The binder covers a largely helical surface of the FlgN protein from Bacillaceae, where leucine, methionine and phenylalanine side chains lie among polar residues and many lysines and arginines. The binder itself is a helical miniprotein of 87 residues.

Target sequence: MSIKAITQLIERLFEIHEQLYHLAVDKLEPIKKGDMKALEQIVREESKLAHKLQTTEMLRQKVVRTYLFEQGEAKEGATMTDVKRYATKEEAEKLELLQQQLLDYAQKLKQQNELNQDLIAESLRFVNLSLDLMVPHQEDVSYHPHEHEDRPIGNGRSIFDSKA

Starting design, the initial lead: SLAERYKEEVREVVQEGRQEIERAVKRVLEDDSSSEIEKGSARMKLEKFLELEELFLARLRGPWPMTREDAEEIIRDFREGLAIIMS

A model of the two together, with the target as the first chain:
């Protein structure tokens, strides 16, 4: 195993996060327009990238563990900090830069996903409010009323409850 | 269906990869000249392959019908992962 192999896997992780970020940005217009077909297409591609991310991260962990084992390290919990101890100054600087770039995009992706979730939730509240106003006697029934928010159309939210 | 045929093609490639790594690990474990470090490394390769296998089999359980392009991409990704584990 080599520092080059570790670096290539981190570069691939960065590329996947960048692509996930752009898909998350592309969700904005379909969410606003209620274009479920376009949204489903994006979610499909998102799912493929999420699987690639899981695989690439597992491979990175394996390569790091093998590399450190070959350097004589026997401790569990092998980290990128450990790898940098055996890297040249140039190699360590490149790894630090890539890790910072990866963290930056992970933050951007998280923020965009939160925005998308907020937008979906707002759209869903509007639909529920409209339904309540169109059913004037709902509250007269001897049945406690607000459990509806726990159950009504929860089906749609499962598609958007992404862990990306 | 075509989608199920494509999934079966992926399963066949994953199974071939499993047989490949099992044979390689068995050779190391049964070789009396192999050190305990070498045997430990071989067991770690098999452990990581089982994780890879589970991740790829999980990709077949998605809600969308598998296309030819999907299967080809999955197979390419699997072969790359296997090569890394075997190296």
């Amino acid at each position: 195993m080599s520092i080059k192999a570790i670096t290539q896997l981190i570069e691939r992780l960065f590329e996947i996060h960048e692509q996930l970020y752009h898909l998350a940005v592309d969700k904005l217009e379909p969410i606003k327009k209620g274009d479920m077909k376009a949204l489903e297409q994006i979610v499909r591609e998102e799912s493929k990238l999420a699987h690639k991310l899981q695989t690439t991260e597992m491979l990175r962990q394996k390569v790091v563990r093998t590399y450190l084992f070959e350097q004589g390290e026997a401790k569990e919990g092998a980290t990128m900090t450990d790898v940098k101890r055996y890297a040249t100054k140039e190699e360590a600087e490149k790894l630090e830069l890539l890790q910072q770039q990866l963290l930056d995009y992970a933050q951007k992706l998280k923020q965009q996903n939160e925005l998308n979730q907020d937008l979906i939730a707002e759209s869903l509240r509007f639909v529920n409010l409209s339904l309540d106003l169109m059913v004037p006697h709902q509250e007269d029934v001897s049945y406690h009323p607000h459990e509806h928010e726990d159950r009504p159309i929860g089906n749609g939210r499962s598609i958007f409850d992404s862990k990306a | 269906s075509l989608a199920e045929r494509y999934k079966e093609e992926v399963r066949e490639v994953v199974q071939e990869g499993r047989q490949e790594i099992e044979r390689a690990v068995k050779r190391v474990l049964e070789d009396d000249s192999s050190s305990e470090i070498e045997k430990g490394s071989a067991r770690m390769k098999l452990e990581k392959f089982l994780e890879l296998e589970e991740l790829f089999l999980a990709r077949l359980r998605g809600p969308w019908p598998m296309t030819r392009e999907d299967a080809e991409e999955i197979i390419r990704d699997f072969r790359e992962g296997l090569a890394i584990i075997m190296s």

Nothing here is measured: every structure and every effect on binding comes from computational prediction.

Problem. Evaluate the effect of I37P, in the binder's second helix, on affinity for the target.

Solution. Predicted affinity decreases. I37 rests against the target's F69, whereas proline finds no lasting partner. Proline lacks isoleucine's reach and tends to disturb helices, and either could account for the loss. New contacts elsewhere, including a salt bridge from binder D77 to target K52, do not compensate.

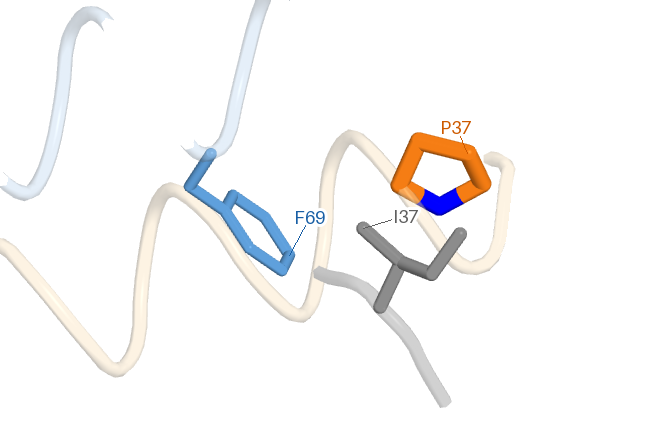
I37P beside target F69, with the old side chain gray, the new one orange and target residues blue. In every panel, a dashed line is a polar contact in that particular model; the discussion ignores those that don't recur across predictions.

Problem. Is the L55N design, altered further along the second helix, worse at binding than the current lead?

Solution. Yes, it is predicted to be far worse. L55 nestles against target Q54, T55 and M58, but with asparagine the binder cannot be placed reliably. A small polar amide is probably a poor replacement for leucine's nonpolar packing in this lead.

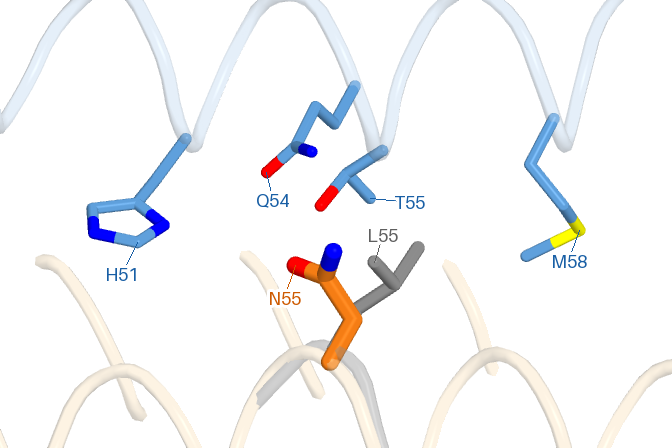
L55N overlaid on the earlier design's pose, with target H51, Q54, T55 and M58.

Problem. Rate R59M, late in the second helix, as positive, negative or null for affinity.

Solution. Negative, by prediction. Methionine lies against target H51 just as arginine does, but binder W64, P65 and D70 all lose their hold on target R44. The cost may therefore lie in that neighboring patch.

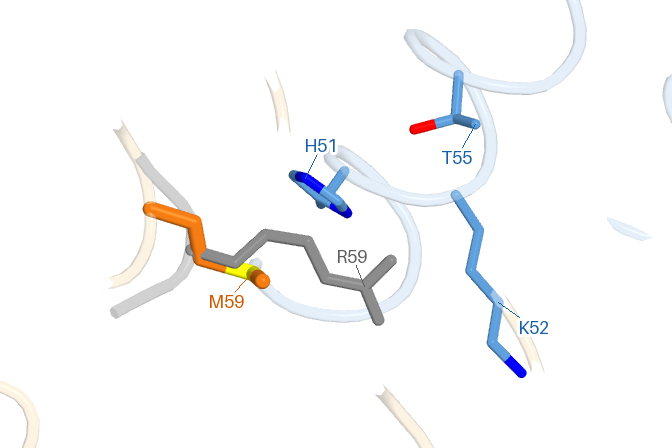
R59M with target H51, K52 and T55.

Problem. Is the L52N design, changed in the second helix, better than, worse than or the same as the current lead?

Solution. Worse, as modelled. L52 presses on target M58, while asparagine only grazes T55, M58 and L59. This mostly nonpolar patch presumably suits a hydrocarbon better than an amide, which needs hydrogen-bond partners once it leaves water.

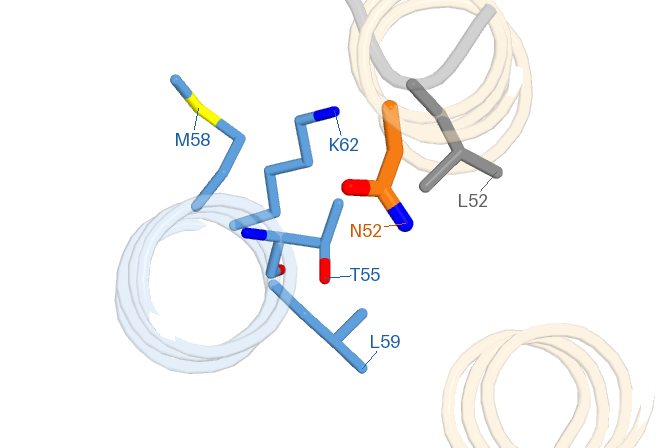
L52N with target T55, M58, L59 and K62.

Problem. How does E80Q, in the third helix, look for binding?

Solution. Very poor; predicted binding deteriorates sharply. E80 forms a salt bridge with target R12. Glutamine has nearly the same shape and still hydrogen-bonds to R12, which suggests that the negative charge is what matters. Contacts also lapse farther away, between binder M44 and target R65 and between the binder's loop and target R44.

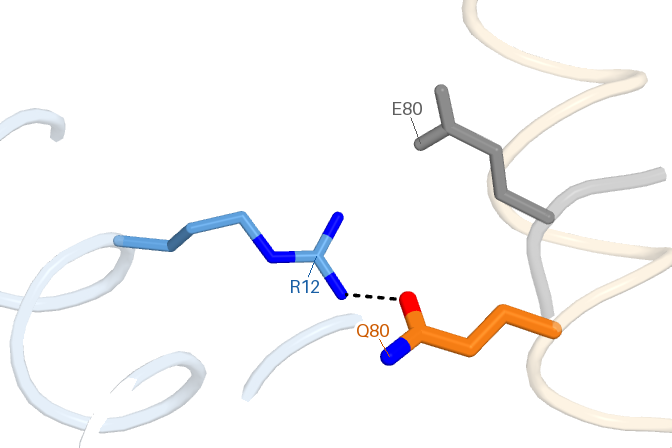
E80Q with target R12.

Problem. Does D70Q, early in the third helix, strengthen the binder's hold on the target?

Solution. No, computed binding gets weaker. D70 forms salt bridges with target R44 and K48. Neutral glutamine keeps no consistent contact, and the binder adopts a different pose, so the carboxylate probably helps to position it on this basic patch.

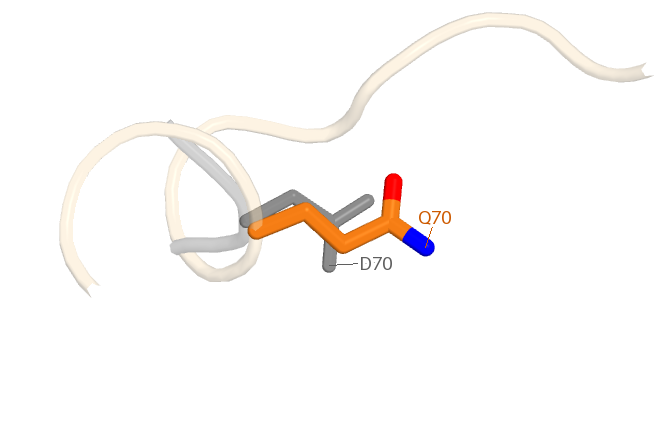
D70Q, with the old binder overlaid on the new pose.

Problem. Evaluate the effect on affinity of W64F, in the loop between the second and third helices.

Solution. Affinity is expected to fall. W64 lies against target V43, R44 and S47 and hydrogen-bonds to E40. Phenylalanine retains only the V43 and R44 contacts. Its ring is smaller and has no NH to donate, which likely explains the difference.

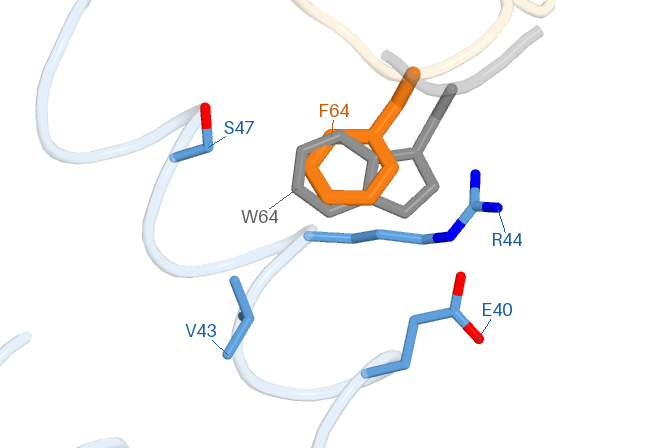
W64F with target E40, V43, R44 and S47.

Problem. Is the I85R design, altered near the end of the third helix, worse at binding than the current lead?

Solution. Yes, much worse in the prediction. I85 meets target L59 with its side chain and hydrogen-bonds to K62 through its backbone. With arginine, no dependable arrangement of the complex emerges. A positive charge plausibly fits badly beside both a leucine and a lysine.

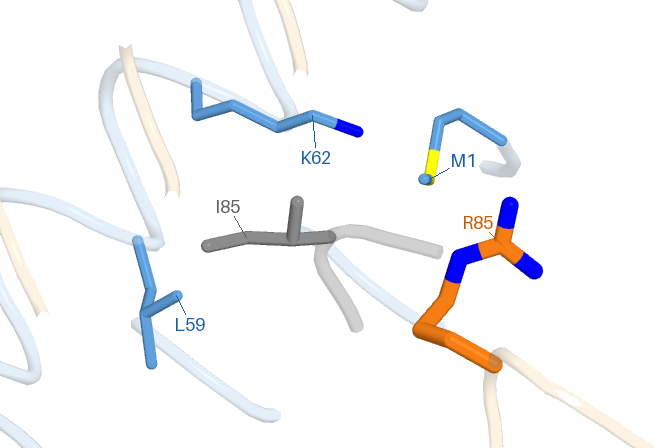
I85R overlaid on the earlier design's pose, with target M1, L59 and K62.

Problem. Rate the loop substitution W64Q as positive, negative or null for affinity.

Solution. Negative, as computed. Glutamine sustains none of tryptophan's contacts with target E40, V43, R44 and S47, and the binder sits differently. Since neither a hydrogen-bonding amide nor a plain aromatic ring matches tryptophan, the site seems to favor a broad ring and a donor together.

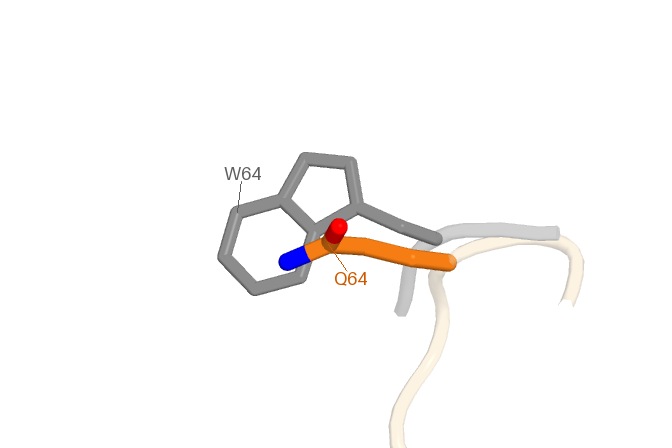
W64Q, with the old binder overlaid on the new pose.

Problem. Is the D70W design, changed in the third helix, better, worse or the same for binding?

Solution. It is predicted to be worse than the current lead. Tryptophan leans on target K48 but cannot reproduce aspartate's salt bridges to R44 and K48. Taken with D70Q, this points to a need for negative charge that bulk does not satisfy.

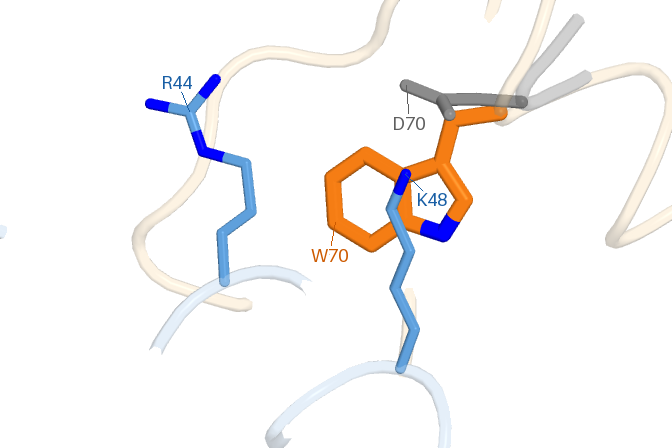
D70W with target R44 and K48.

Problem. How does P65I, in the binder's loop, look for binding?

Solution. Poor; modelled binding declines. The backbone of P65 hydrogen-bonds to target R44. Isoleucine merely brushes that arginine, and binder W64 stops packing against it too. Proline's rigid ring may hold the loop in a shape that serves both residues.

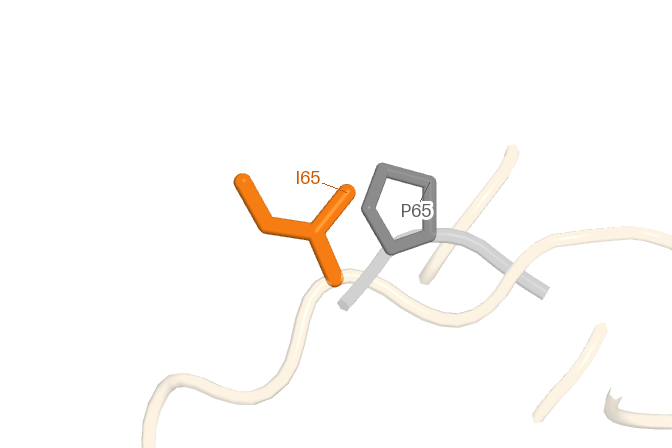
A close-up of P65I.

Problem. Does L55D, in the second helix, strengthen the binder's hold?

Solution. No, predicted binding gets far weaker. Leucine's fit against target Q54, T55 and M58 gives way to a complex too uncertain to interpret. As with asparagine, lost packing is a likely cause, and burying a charge may add to the cost. The starting design remains the current lead.

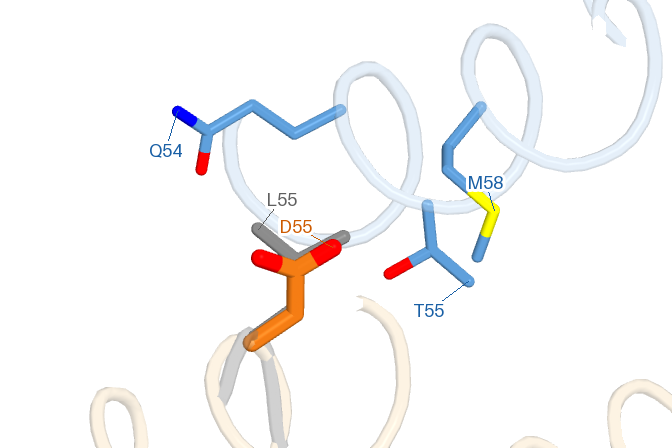
L55D overlaid on the earlier design's pose, with target Q54, T55 and M58.

Problem. Evaluate the effect of F56L, in the second helix, on affinity.

Solution. Predicted affinity increases, and this design becomes the current lead. F56 touches target T55, whereas leucine has no persistent target contact. The binder shifts, and its L52 leaves target M58. These losses do not explain the gain, although a smaller side chain might let the helix settle more comfortably.

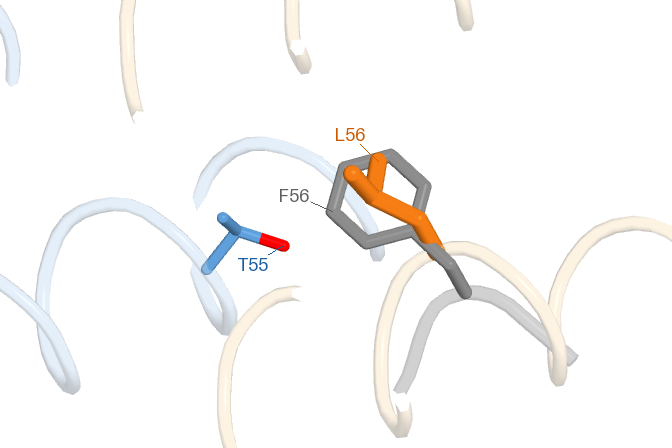
F56L with target T55.

Problem. Is the design that adds M44H, in the second helix, worse at binding than the current lead carrying F56L?

Solution. Yes, the model finds it worse. In the current lead, M44 lies against target T66 and F69. Histidine instead packs against and hydrogen-bonds to R65, and the pose shifts. Binder L52 regains target M58, and W64 engages target E40 and V43, yet flexible, nonpolar methionine beside F69 appears to be worth more.

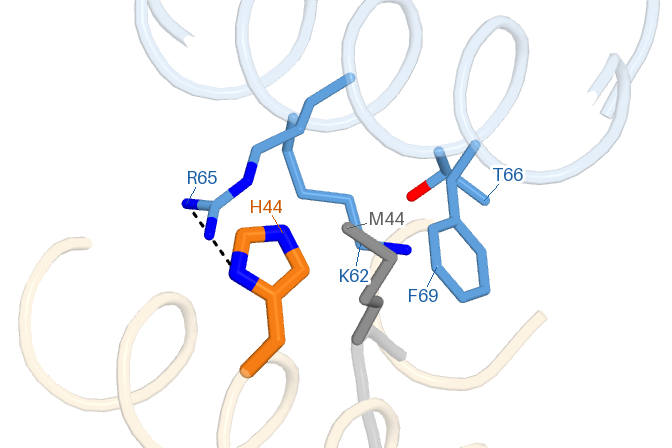
M44H with target K62, R65, T66 and F69.

Problem. Rate K48T, in the binder's second helix, as positive, negative or null for affinity.

Solution. Positive, by prediction, so K48T joins F56L in the current lead. The binder's lysine lies against target K62 and hydrogen-bonds to T66. Threonine gives up that bond but keeps the K62 contact, while the pose shifts and binder K45 reaches target M1. Removing a positive charge near target K62 and R65 probably relieves repulsion.

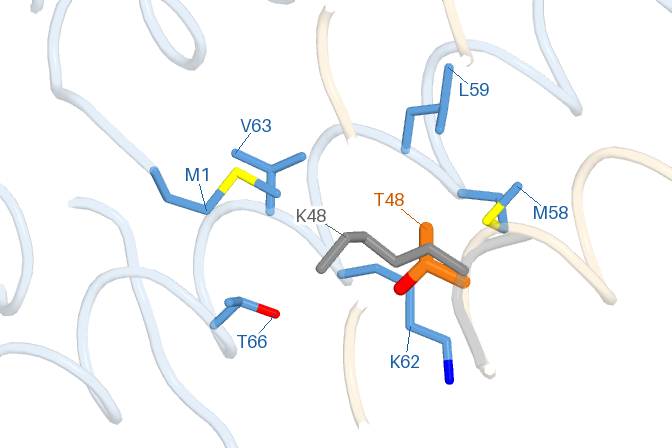
K48T with target M1, M58, L59, K62, V63 and T66.

Problem. With F56L and K48T in place, is the L55N design better than, worse than or the same as the current lead?

Solution. About the same in predicted binding, so leucine stays. Of its contacts with target Q54, T55 and M58, asparagine keeps only T55. The same substitution is very damaging in the starting design, which suggests that the rest of the interface now depends less on this position.

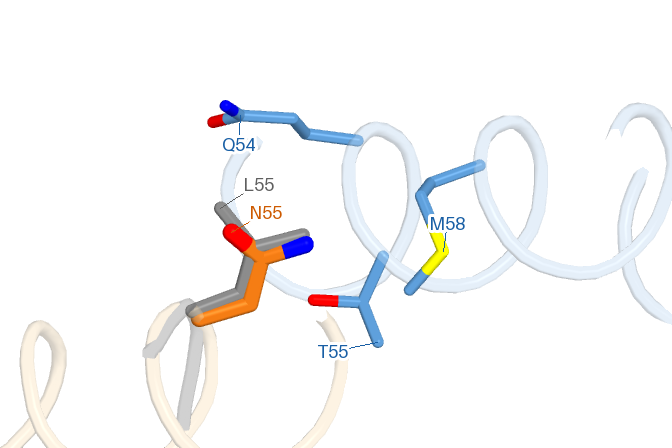
L55N with target Q54, T55 and M58.

Problem. How does L55H, at the same helical position, look for binding?

Solution. Unremarkable, with computed binding roughly unchanged, and the current lead stands. Histidine covers target Q54, T55 and M58 as leucine does and adds a hydrogen bond to T55. That bond may only repay the cost of taking a polar ring out of water.

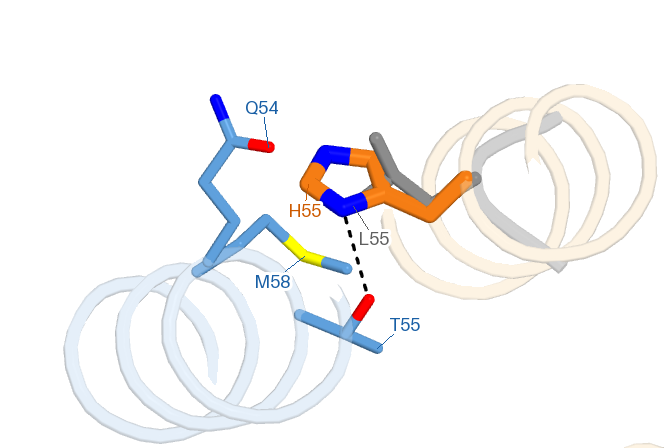
L55H with target Q54, T55 and M58.

The best design overall carries K48T and F56L. It has a confidently modelled interface and is predicted to bind far better than the start.

Final sequence: SLAERYKEEVREVVQEGRQEIERAVKRVLEDDSSSEIEKGSARMKLETFLELEELLLARLRGPWPMTREDAEEIIRDFREGLAIIMS

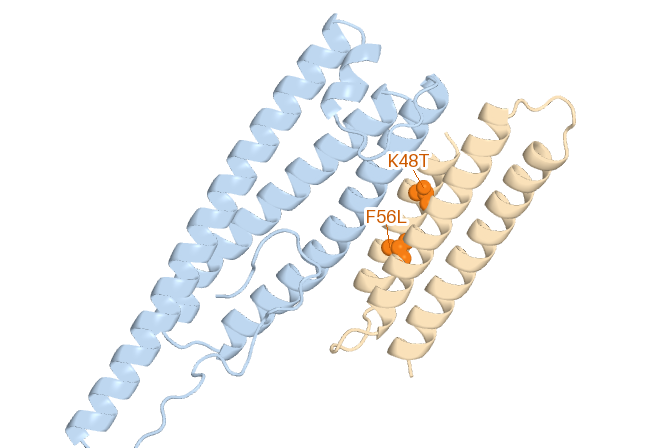
The whole final complex, with the target pale blue, the binder pale orange and the K48T and F56L side chains as orange spheres.

For this target, the predictions favor a binder that meets basic residues with acidic ones. On the third helix, E80 pairs with target R12 and D70 with target K48, and neutral replacements fare worse, especially at position 80. Binder E73 and E51 also form salt bridges in the final model, with target K52 and K62 respectively, though neither is varied here. At binder position 48, facing target K62, small neutral threonine is preferred to lysine.

The predictions also favor nonpolar side chains on the target's nonpolar patches: binder I37 and M44 against F69, and binder I85 against L59. Leucine does better than asparagine at position 52 and better than phenylalanine at 56, though neither leucine holds a steady target contact in the final model. L55 covers target Q54, T55 and M58, with asparagine or histidine tolerated once K48T and F56L are present. The loop does best with W64 and P65 near target R44. The changes to avoid are proline at 37, histidine at 44, methionine in place of R59, arginine at 85, loss of charge at 70 or 80, and short polar residues at 55 in the starting background.